Client: My target is a type II toxin-antitoxin system RelE/ParE family toxin: MNDYNVVLSQEAEADLQDYIDYIMSTYKYKAPLTALRHYEDIFNILRTLNNMPESYSIQTGTSFLRFGANVRRINYKKMAIIYTVHGGIVYIHRIIAANLIKNL

The starting binder is a nanobody: QVQLQESGGGLVQPGGSLRLSCAASGFDISYYFMYWVRQAPEKGLEWVSTIGFGGFIIYYKDSVKGRFTVSRDNAKNTLYLQMNSLKPEDAAQYYCARRKPGSLDFGYRGQGTQVTVSS

Modelled complex:
Amino acid sequence: MNDYNVVLSQEAEADLQDYIDYIMSTYKYKAPLTALRHYEDIFNILRTLNNMPESYSIQTGTSFLRFGANVRRINYKKMAIIYTVHGGIVYIHRIIAANLIKNL
Amino acid sequence: QVQLQESGGGLVQPGGSLRLSCAASGFDISYYFMYWVRQAPEKGLEWVSTIGFGGFIIYYKDSVKGRFTVSRDNAKNTLYLQMNSLKPEDAAQYYCARRKPGSLDFGYRGQGTQVTVSS
């Protein structure tokens, strides 16, 4: 079995909710459709990690050290999905605005 | 204002089933991660299940996988937990929950509904 199990941390769940809340507060009557589309896009990105999660480069900046030595990143719009791979598990640490990574 | 009301608890024998309901008001559950958590006497809150919106994310605590099923009816603004094959260790006060904005805290909960599993 070569498929990976993708699991969100509680922090990543909260991050995603905060992002959706931001969309809902920012877009007037289009907010529900916009929020669903962004949510689906992020989920589809996470599904790609079921197969080849190590195709993305390991991050080397000091902002990533708190996540471990093998942290990886995927961008979606201005957001970054921060994850590590542990055997058959892809652990999603955070889903946050890319400009906030230095503050982690 | 955010309000949650749990119902459907009761006394069952081991192996029995219950369906819990959670009526939400003051917000539209369609756009929120919703949770079931439980608390046994003198213990902290224990996460049981997560359901994201759009049907894409559903997680269960390992000890309840295959026995419990979380679902939602967005038209009724209601969350459900179907509990099958109940065990004595499942006995607890059950809450549906939502996190407060910007927090990991399950700060929005109802008063809960008691599940008791005899012997």
């Amino acid at each position: 079995m070569n498929d990976y199990n993708v699991v969100l941390s509680q922090e990543a769940e909260a991050d995603l909710q905060d992002y959706i809340d931001y969309i809902m507060s920012t877009y007037k009557y289009k907010a529900p459709l916009t929020a669903l589309r962004h949510y689906e896009d992020i989920f589809n990105i996470l599904r790609t990690l079921n197969n080849m999660p190590e195709s993305y480069s390991i991050q080397t900046g000091t902002s990533f050290l708190r996540f471990g030595a093998n942290v990886r990143r995927i961008n979606y719009k201005k957001m970054a999905i921060i994850y590590t791979v542990h055997g058959g598990i892809v652990y999603i640490h955070r889903i946050i605005a890319a400009n906030l990574i230095k503050n982690l | 204002q955010v309000q949650l009301q749990e119902s459907g608890g009761g006394l069952v024998q081991p192996g029995g089933s219950l369906r819990l309901s959670c009526a939400a008001s003051g917000f539209d559950i369609s756009y929120y991660f919703m949770y079931w958590v439980r608390q046994a006497p003198e213990k902290g809150l224990e996460w049981v299940s997560t359901i994201g919106f759009g049907g894409f994310i559903i997680y269960y605590k390992d000890s309840v996988k295959g026995r419990f099923t979380v679902s939602r009816d967005n038209a009724k603004n209601t969350l459900y937990l179907q509990m099958n094959s109940l065990k004595p260790e499942d006995a607890a006060q059950y809450y549906c929950a939502r996190r407060k904005p910007g927090s990991l805290d399950f700060g929005y909960r109802g008063q809960g509904t008691q599940v008791t599993v005899s012997s």

Where do they meet?

Consultant: On a mostly helical target surface, including E13, Q17, I20, Y39 and F43, beside a strand carrying V6 to L8. Numbering is sequential along each chain, with no antibody scheme. All structures and outcomes here are model-based predictions, untested by experiment.

Client: For the first trial, is F33R+L104K an improvement or a regression?

Consultant: Binder F33, in CDR1, rests against target E13, L16 and Y39, with a backbone hydrogen bond to Q17. Binder L104, in CDR3, touches target Q10 and E11. A large predicted regression. The variant cannot be placed reliably. Charge may suit these packing positions poorly, but neither mutation can be singled out.

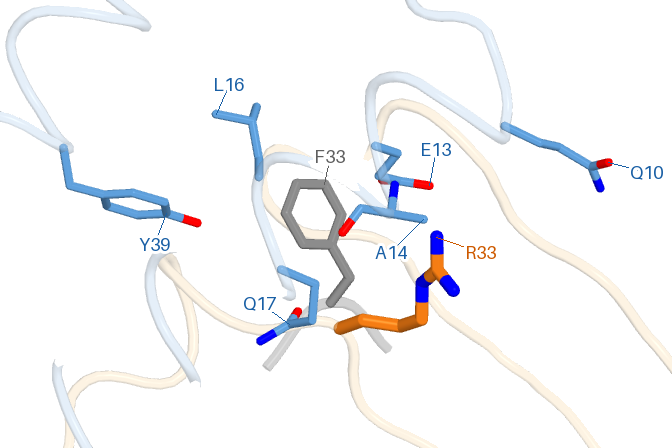
F33R near target E13, L16, Q17 and Y39, with the old side chain gray, the new one orange and target residues blue. In every panel, a dashed line is a polar contact in that particular model; the text follows the consensus of the predictions, so the two can differ.

Client: Should I prioritize F53S?

Consultant: Binder F53, in CDR2, lies against target I20 and Y39, with a backbone hydrogen bond to the latter. No, deprioritize it; predicted binding falls sharply. The pose becomes uncertain, and serine is probably too small and polar for this hydrophobic patch.

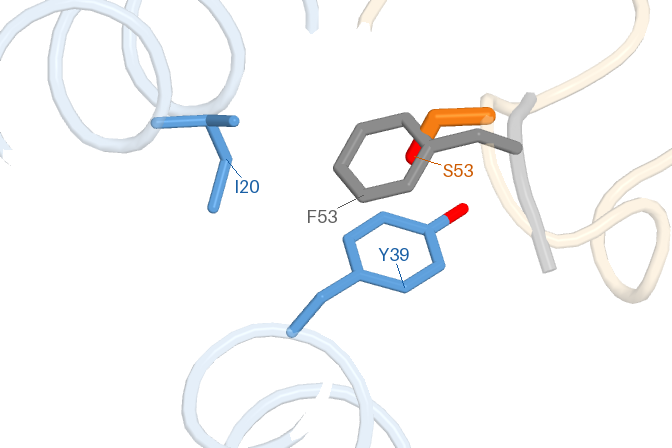
F53S overlaid on the earlier pose, beside target I20 and Y39.

Client: Is binding impaired by L104S?

Consultant: This replaces only the leucine against target Q10 and E11. Yes, severely, in the prediction, and no dependable pose emerges. Leucine may cover the nonpolar stems of those polar side chains, which serine could hardly do.

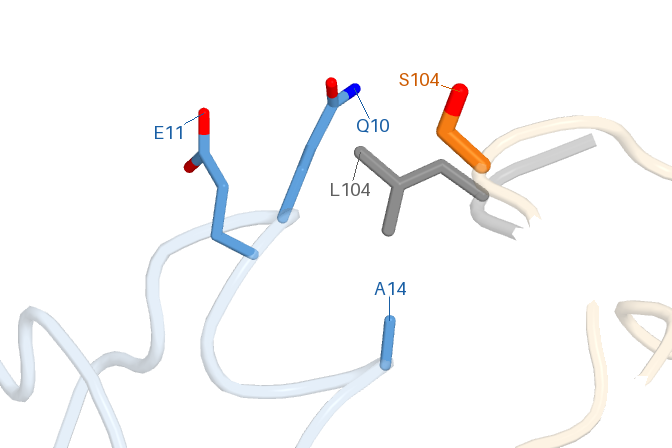
L104S beside target Q10, E11 and A14.

Client: Is R99Y+S103V a step forward or back?

Consultant: In CDR3, binder R99 forms a salt bridge with target E13, while binder S103 grazes target A14. A long step back for predicted binding. The new contacts are unresolved. Losing the charge pair is a plausible cause, though valine could contribute.

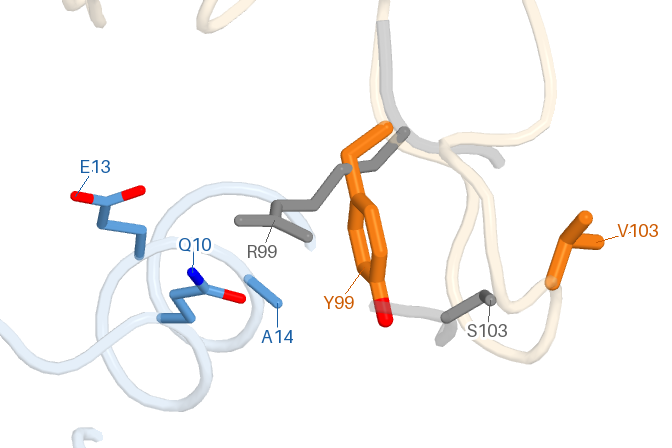
R99Y+S103V overlaid on the earlier pose, near target Q10, E13 and A14.

Client: Does F33Y+Y35A deserve priority?

Consultant: Binder F33 sits against target E13, L16 and Y39, and its CDR1 neighbor Y35 hydrogen-bonds to that same glutamate. No; expected binding drops steeply, with no trustworthy pose. Alanine cannot keep the hydrogen bond, and the added hydroxyl at 33 may crowd the interface. Either could be responsible.

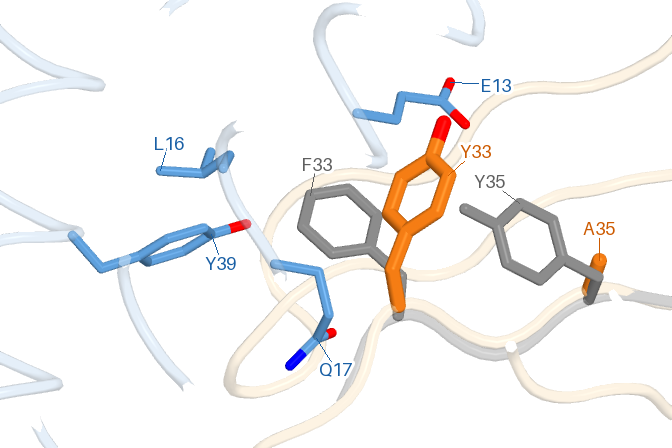
F33Y+Y35A overlaid on the earlier pose, near target E13, L16, Q17 and Y39.

Client: Does T50N hurt binding?

Consultant: Binder T50, in CDR2, makes only marginal contact with target E13. Yes, predicted binding is impaired, though less than in the preceding trials. The placement is uncertain, and so faint an original contact doesn't explain the loss.

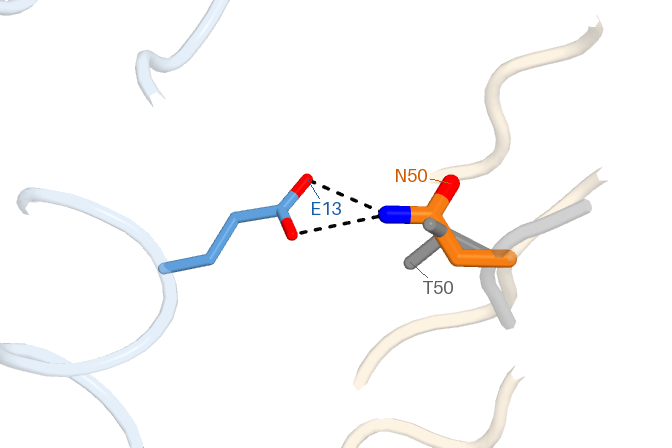
T50N beside target E13.

Client: How does S103P compare with the current lead, still the starting design?

Consultant: Binder S103 just brushes target A14. It is a large computed regression, without a reliable pose. Proline restricts the backbone, so it might distort CDR3 between binder G102, whose backbone bonds to target D18, and binder L104.

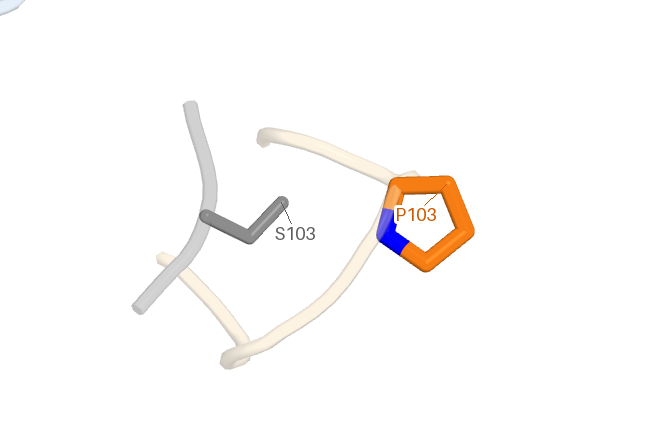
S103P overlaid on the earlier pose, with no target residue close enough to draw.

Client: Should I put F33S high on my list?

Consultant: This trial isolates the ring touching target E13, L16 and Y39. No, move it down; modelled binding falls heavily. No clear arrangement emerges. Serine could still make a backbone hydrogen bond, which suggests the ring's packing matters in itself.

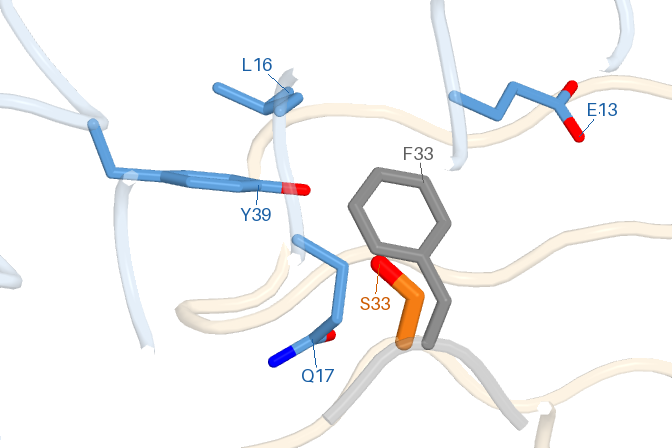
F33S among target E13, L16, Q17 and Y39.

Client: Is binding weakened by G52E?

Consultant: Binder G52, in CDR2, lies just within reach of target Y39. Yes, greatly, according to the prediction. The new contacts can't be assigned, but there may be little room for a side chain here.

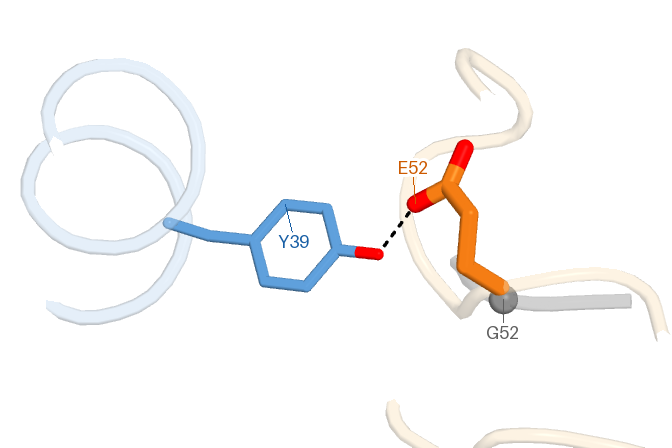
G52E beside target Y39.

Client: Is G52V+F53I an improvement or a regression?

Consultant: The glycine skims target Y39, and the phenylalanine covers target I20 and Y39. A large predicted regression, with an unsettled pose. Both replacements are hydrophobic but branch close to the backbone, which may strain the loop. Crowding at 52 would also fit G52E, though this pair doesn't isolate it.

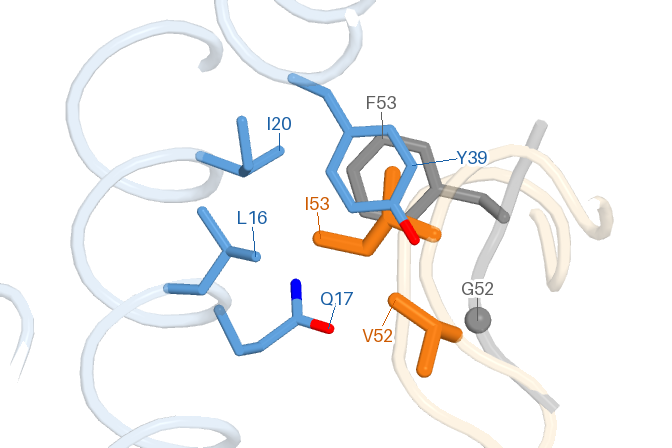
G52V+F53I overlaid on the earlier pose, near target L16, Q17, I20 and Y39.

Client: Is F33K+S103M worth prioritizing?

Consultant: It replaces the binder's ring against target E13, L16 and Y39, and its serine near target A14. No; computed binding is much weaker, and the geometry is unclear. Lysine might seem a partner for target E13, but every replacement of F33 so far is consistent with a need for its nonpolar ring. Methionine's share is unknown.

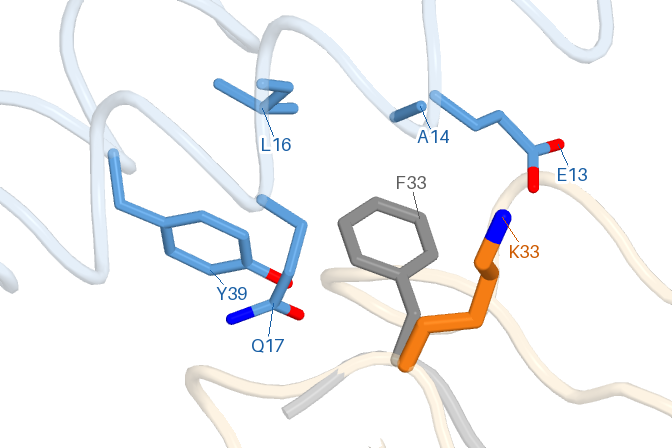
F33K near target E13, A14, L16, Q17 and Y39.

Client: Is binding impaired by F53M?

Consultant: Binder F53 contacts target I20 and Y39 and makes a backbone hydrogen bond to Y39. Not at all; predicted binding is enhanced, and this becomes the current lead. M53 keeps those interactions, while binder Y31 gains contact with target L36. Flexible, unbranched methionine may fit more comfortably than the ring while supplying the hydrophobic bulk serine lacks.

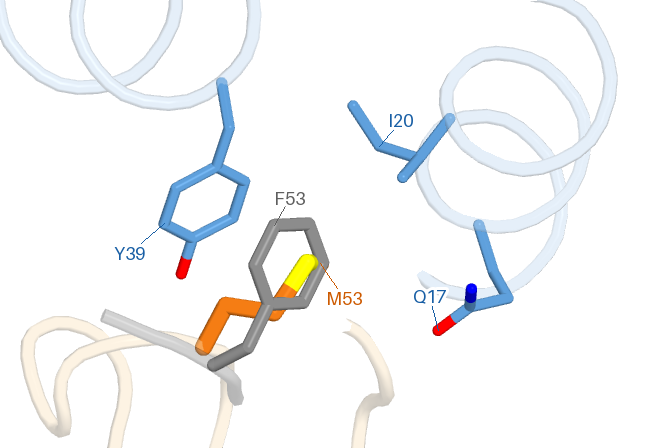
F53M beside target Q17, I20 and Y39.

Client: With F53M carried forward, is Y31W a gain or a loss?

Consultant: Binder Y31, in CDR1, nestles against target M24, P32 and L36, with a backbone hydrogen bond to Q17. A large loss in expected binding. The variant has no dependable placement. Tryptophan may be too bulky for this hydrophobic niche.

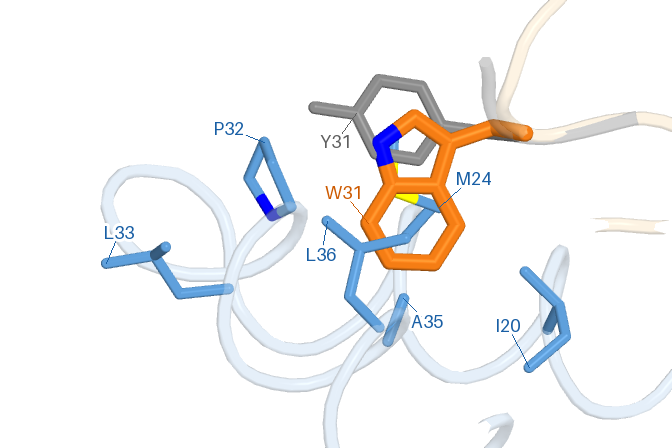
Y31W overlaid on the earlier pose, near target M24, P32 and L36.

Client: Should I prioritize M53Q+F56G?

Consultant: Binder M53 meets target I20 and Y39, while binder F56, also in CDR2, leans on target Y39 and F43. No; predicted binding falls far below the current lead, and the pose is doubtful. Glutamine brings polarity to a hydrophobic patch, and glycine removes a side chain and may loosen the loop. Either could do the damage.

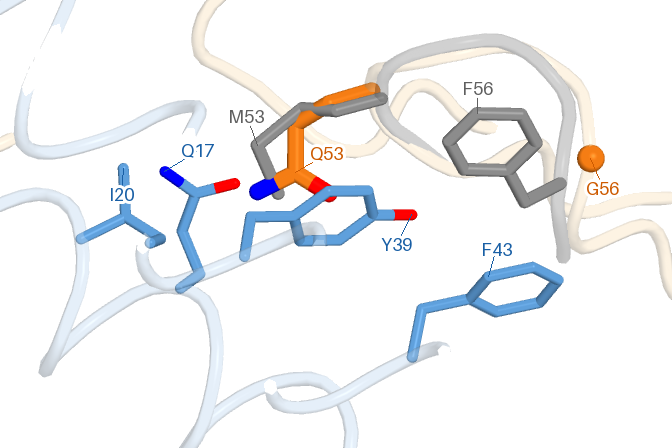
M53Q+F56G overlaid on the earlier pose, near target Q17, I20, Y39 and F43.

Client: Does F56N+I57L impair binding?

Consultant: Binder F56 and I57, in CDR2, both touch target Y39 and F43. No, modelled binding improves, and both mutations join F53M in the current lead. Both new residues keep those contacts; N56 adds a hydrogen bond to target Y39, and L57 reaches target L8. Binder M53 gains contact with target Q17, while binder Y59 loses its packing against target L8. The new bond or leucine's reach may explain the gain, but their effects aren't separated.

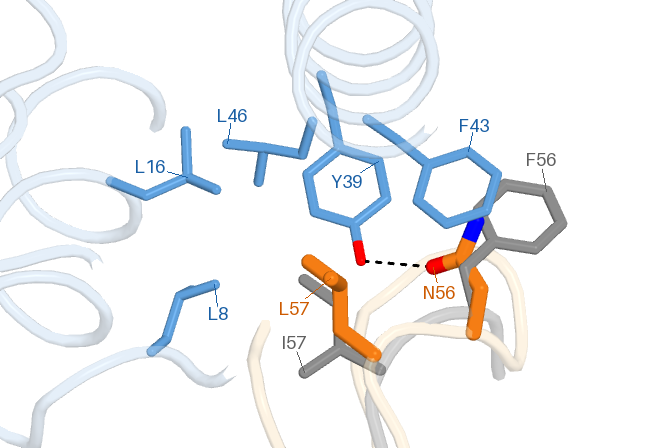
F56N+I57L near target L8, L16, Y39, F43 and L46.

Client: Is Y32H+N56L an improvement or a regression over that lead?

Consultant: Binder Y32, in CDR1, touches target Q17. Binder N56 contacts target Y39 and F43 and hydrogen-bonds to Y39. A large predicted regression. H32 keeps its contact and adds a hydrogen bond to target Q17. L56 still touches both rings, now bonding to target Y39 through backbone, and binder M53 loses target Q17. Giving up asparagine's polar side chain may matter, but these modest changes don't explain so large a drop.

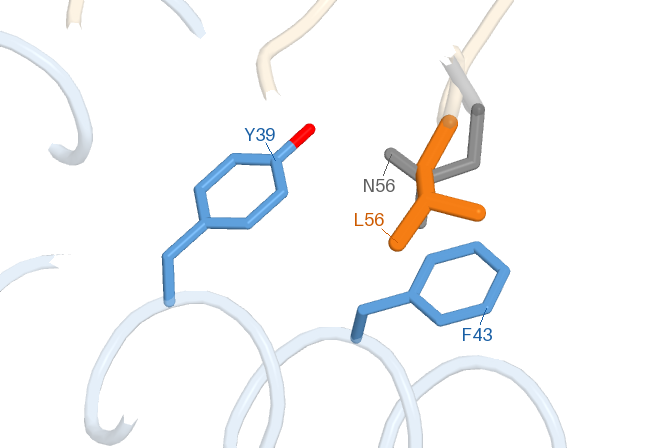
N56L beside target Y39 and F43.

Client: Should I prioritize L104S on the current lead?

Consultant: Binder L104 still lies against target Q10 and E11. No; predicted binding again falls sharply, with no reliable pose. The CDR2 changes apparently cannot make up for losing this CDR3 contact.

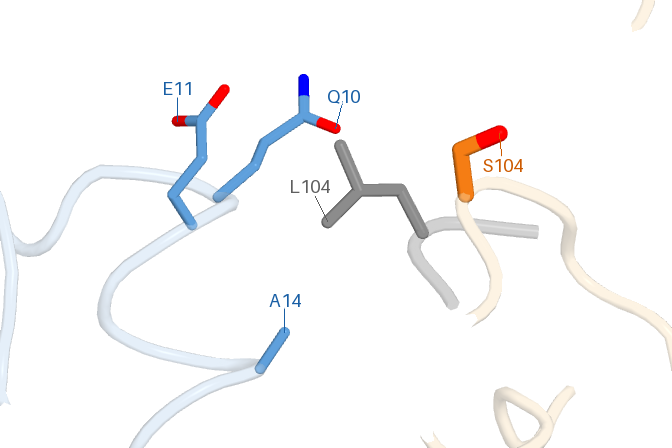
L104S overlaid on the earlier pose, beside target Q10, E11 and A14.

Client: Which design is best overall?

Consultant: F53M+F56N+I57L, predicted to bind far better than the start, with a confidently modelled interface: QVQLQESGGGLVQPGGSLRLSCAASGFDISYYFMYWVRQAPEKGLEWVSTIGMGGNLIYYKDSVKGRFTVSRDNAKNTLYLQMNSLKPEDAAQYYCARRKPGSLDFGYRGQGTQVTVSS

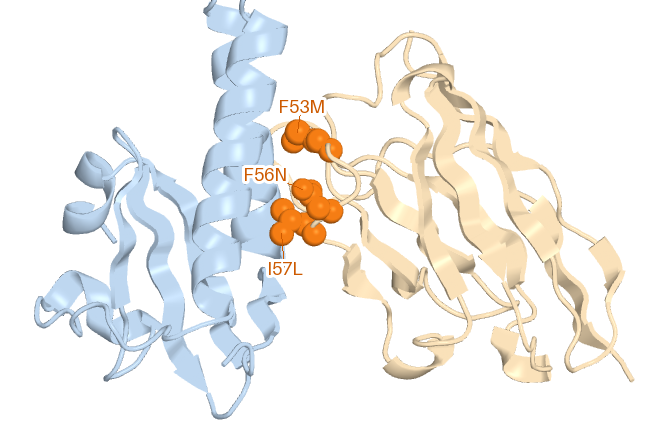
The final complex, with the target pale blue, the binder pale orange and the side chains changed by F53M+F56N+I57L as orange spheres.

Client: What does this target want from a binder?

Consultant: The predictions favor well-fitted hydrophobic packing around target I20, Y39 and F43, supported by polar bonds. In the binder's CDR2, that means flexible methionine at 53, plus hydrogen-bonding asparagine at 56 and leucine at 57, which are supported only as a pair. Binder Y59 meets the target strand, bonding to the backbone of V6 and touching V7.

They also favor keeping the binder's aromatic Y31 and F33 and its nonpolar L104. Binder Y35 and R99 give target E13 a hydrogen bond and a positive charge, and binder Y32 contacts target Q17; all look worth keeping, though none is changed alone.

The predictions argue against serine at binder positions 33, 53 or 104, tryptophan at 31, asparagine at 50, added bulk at 52 and proline at 103. Those last positions hardly contact the target, so a light contact is no assurance that a residue is free to change.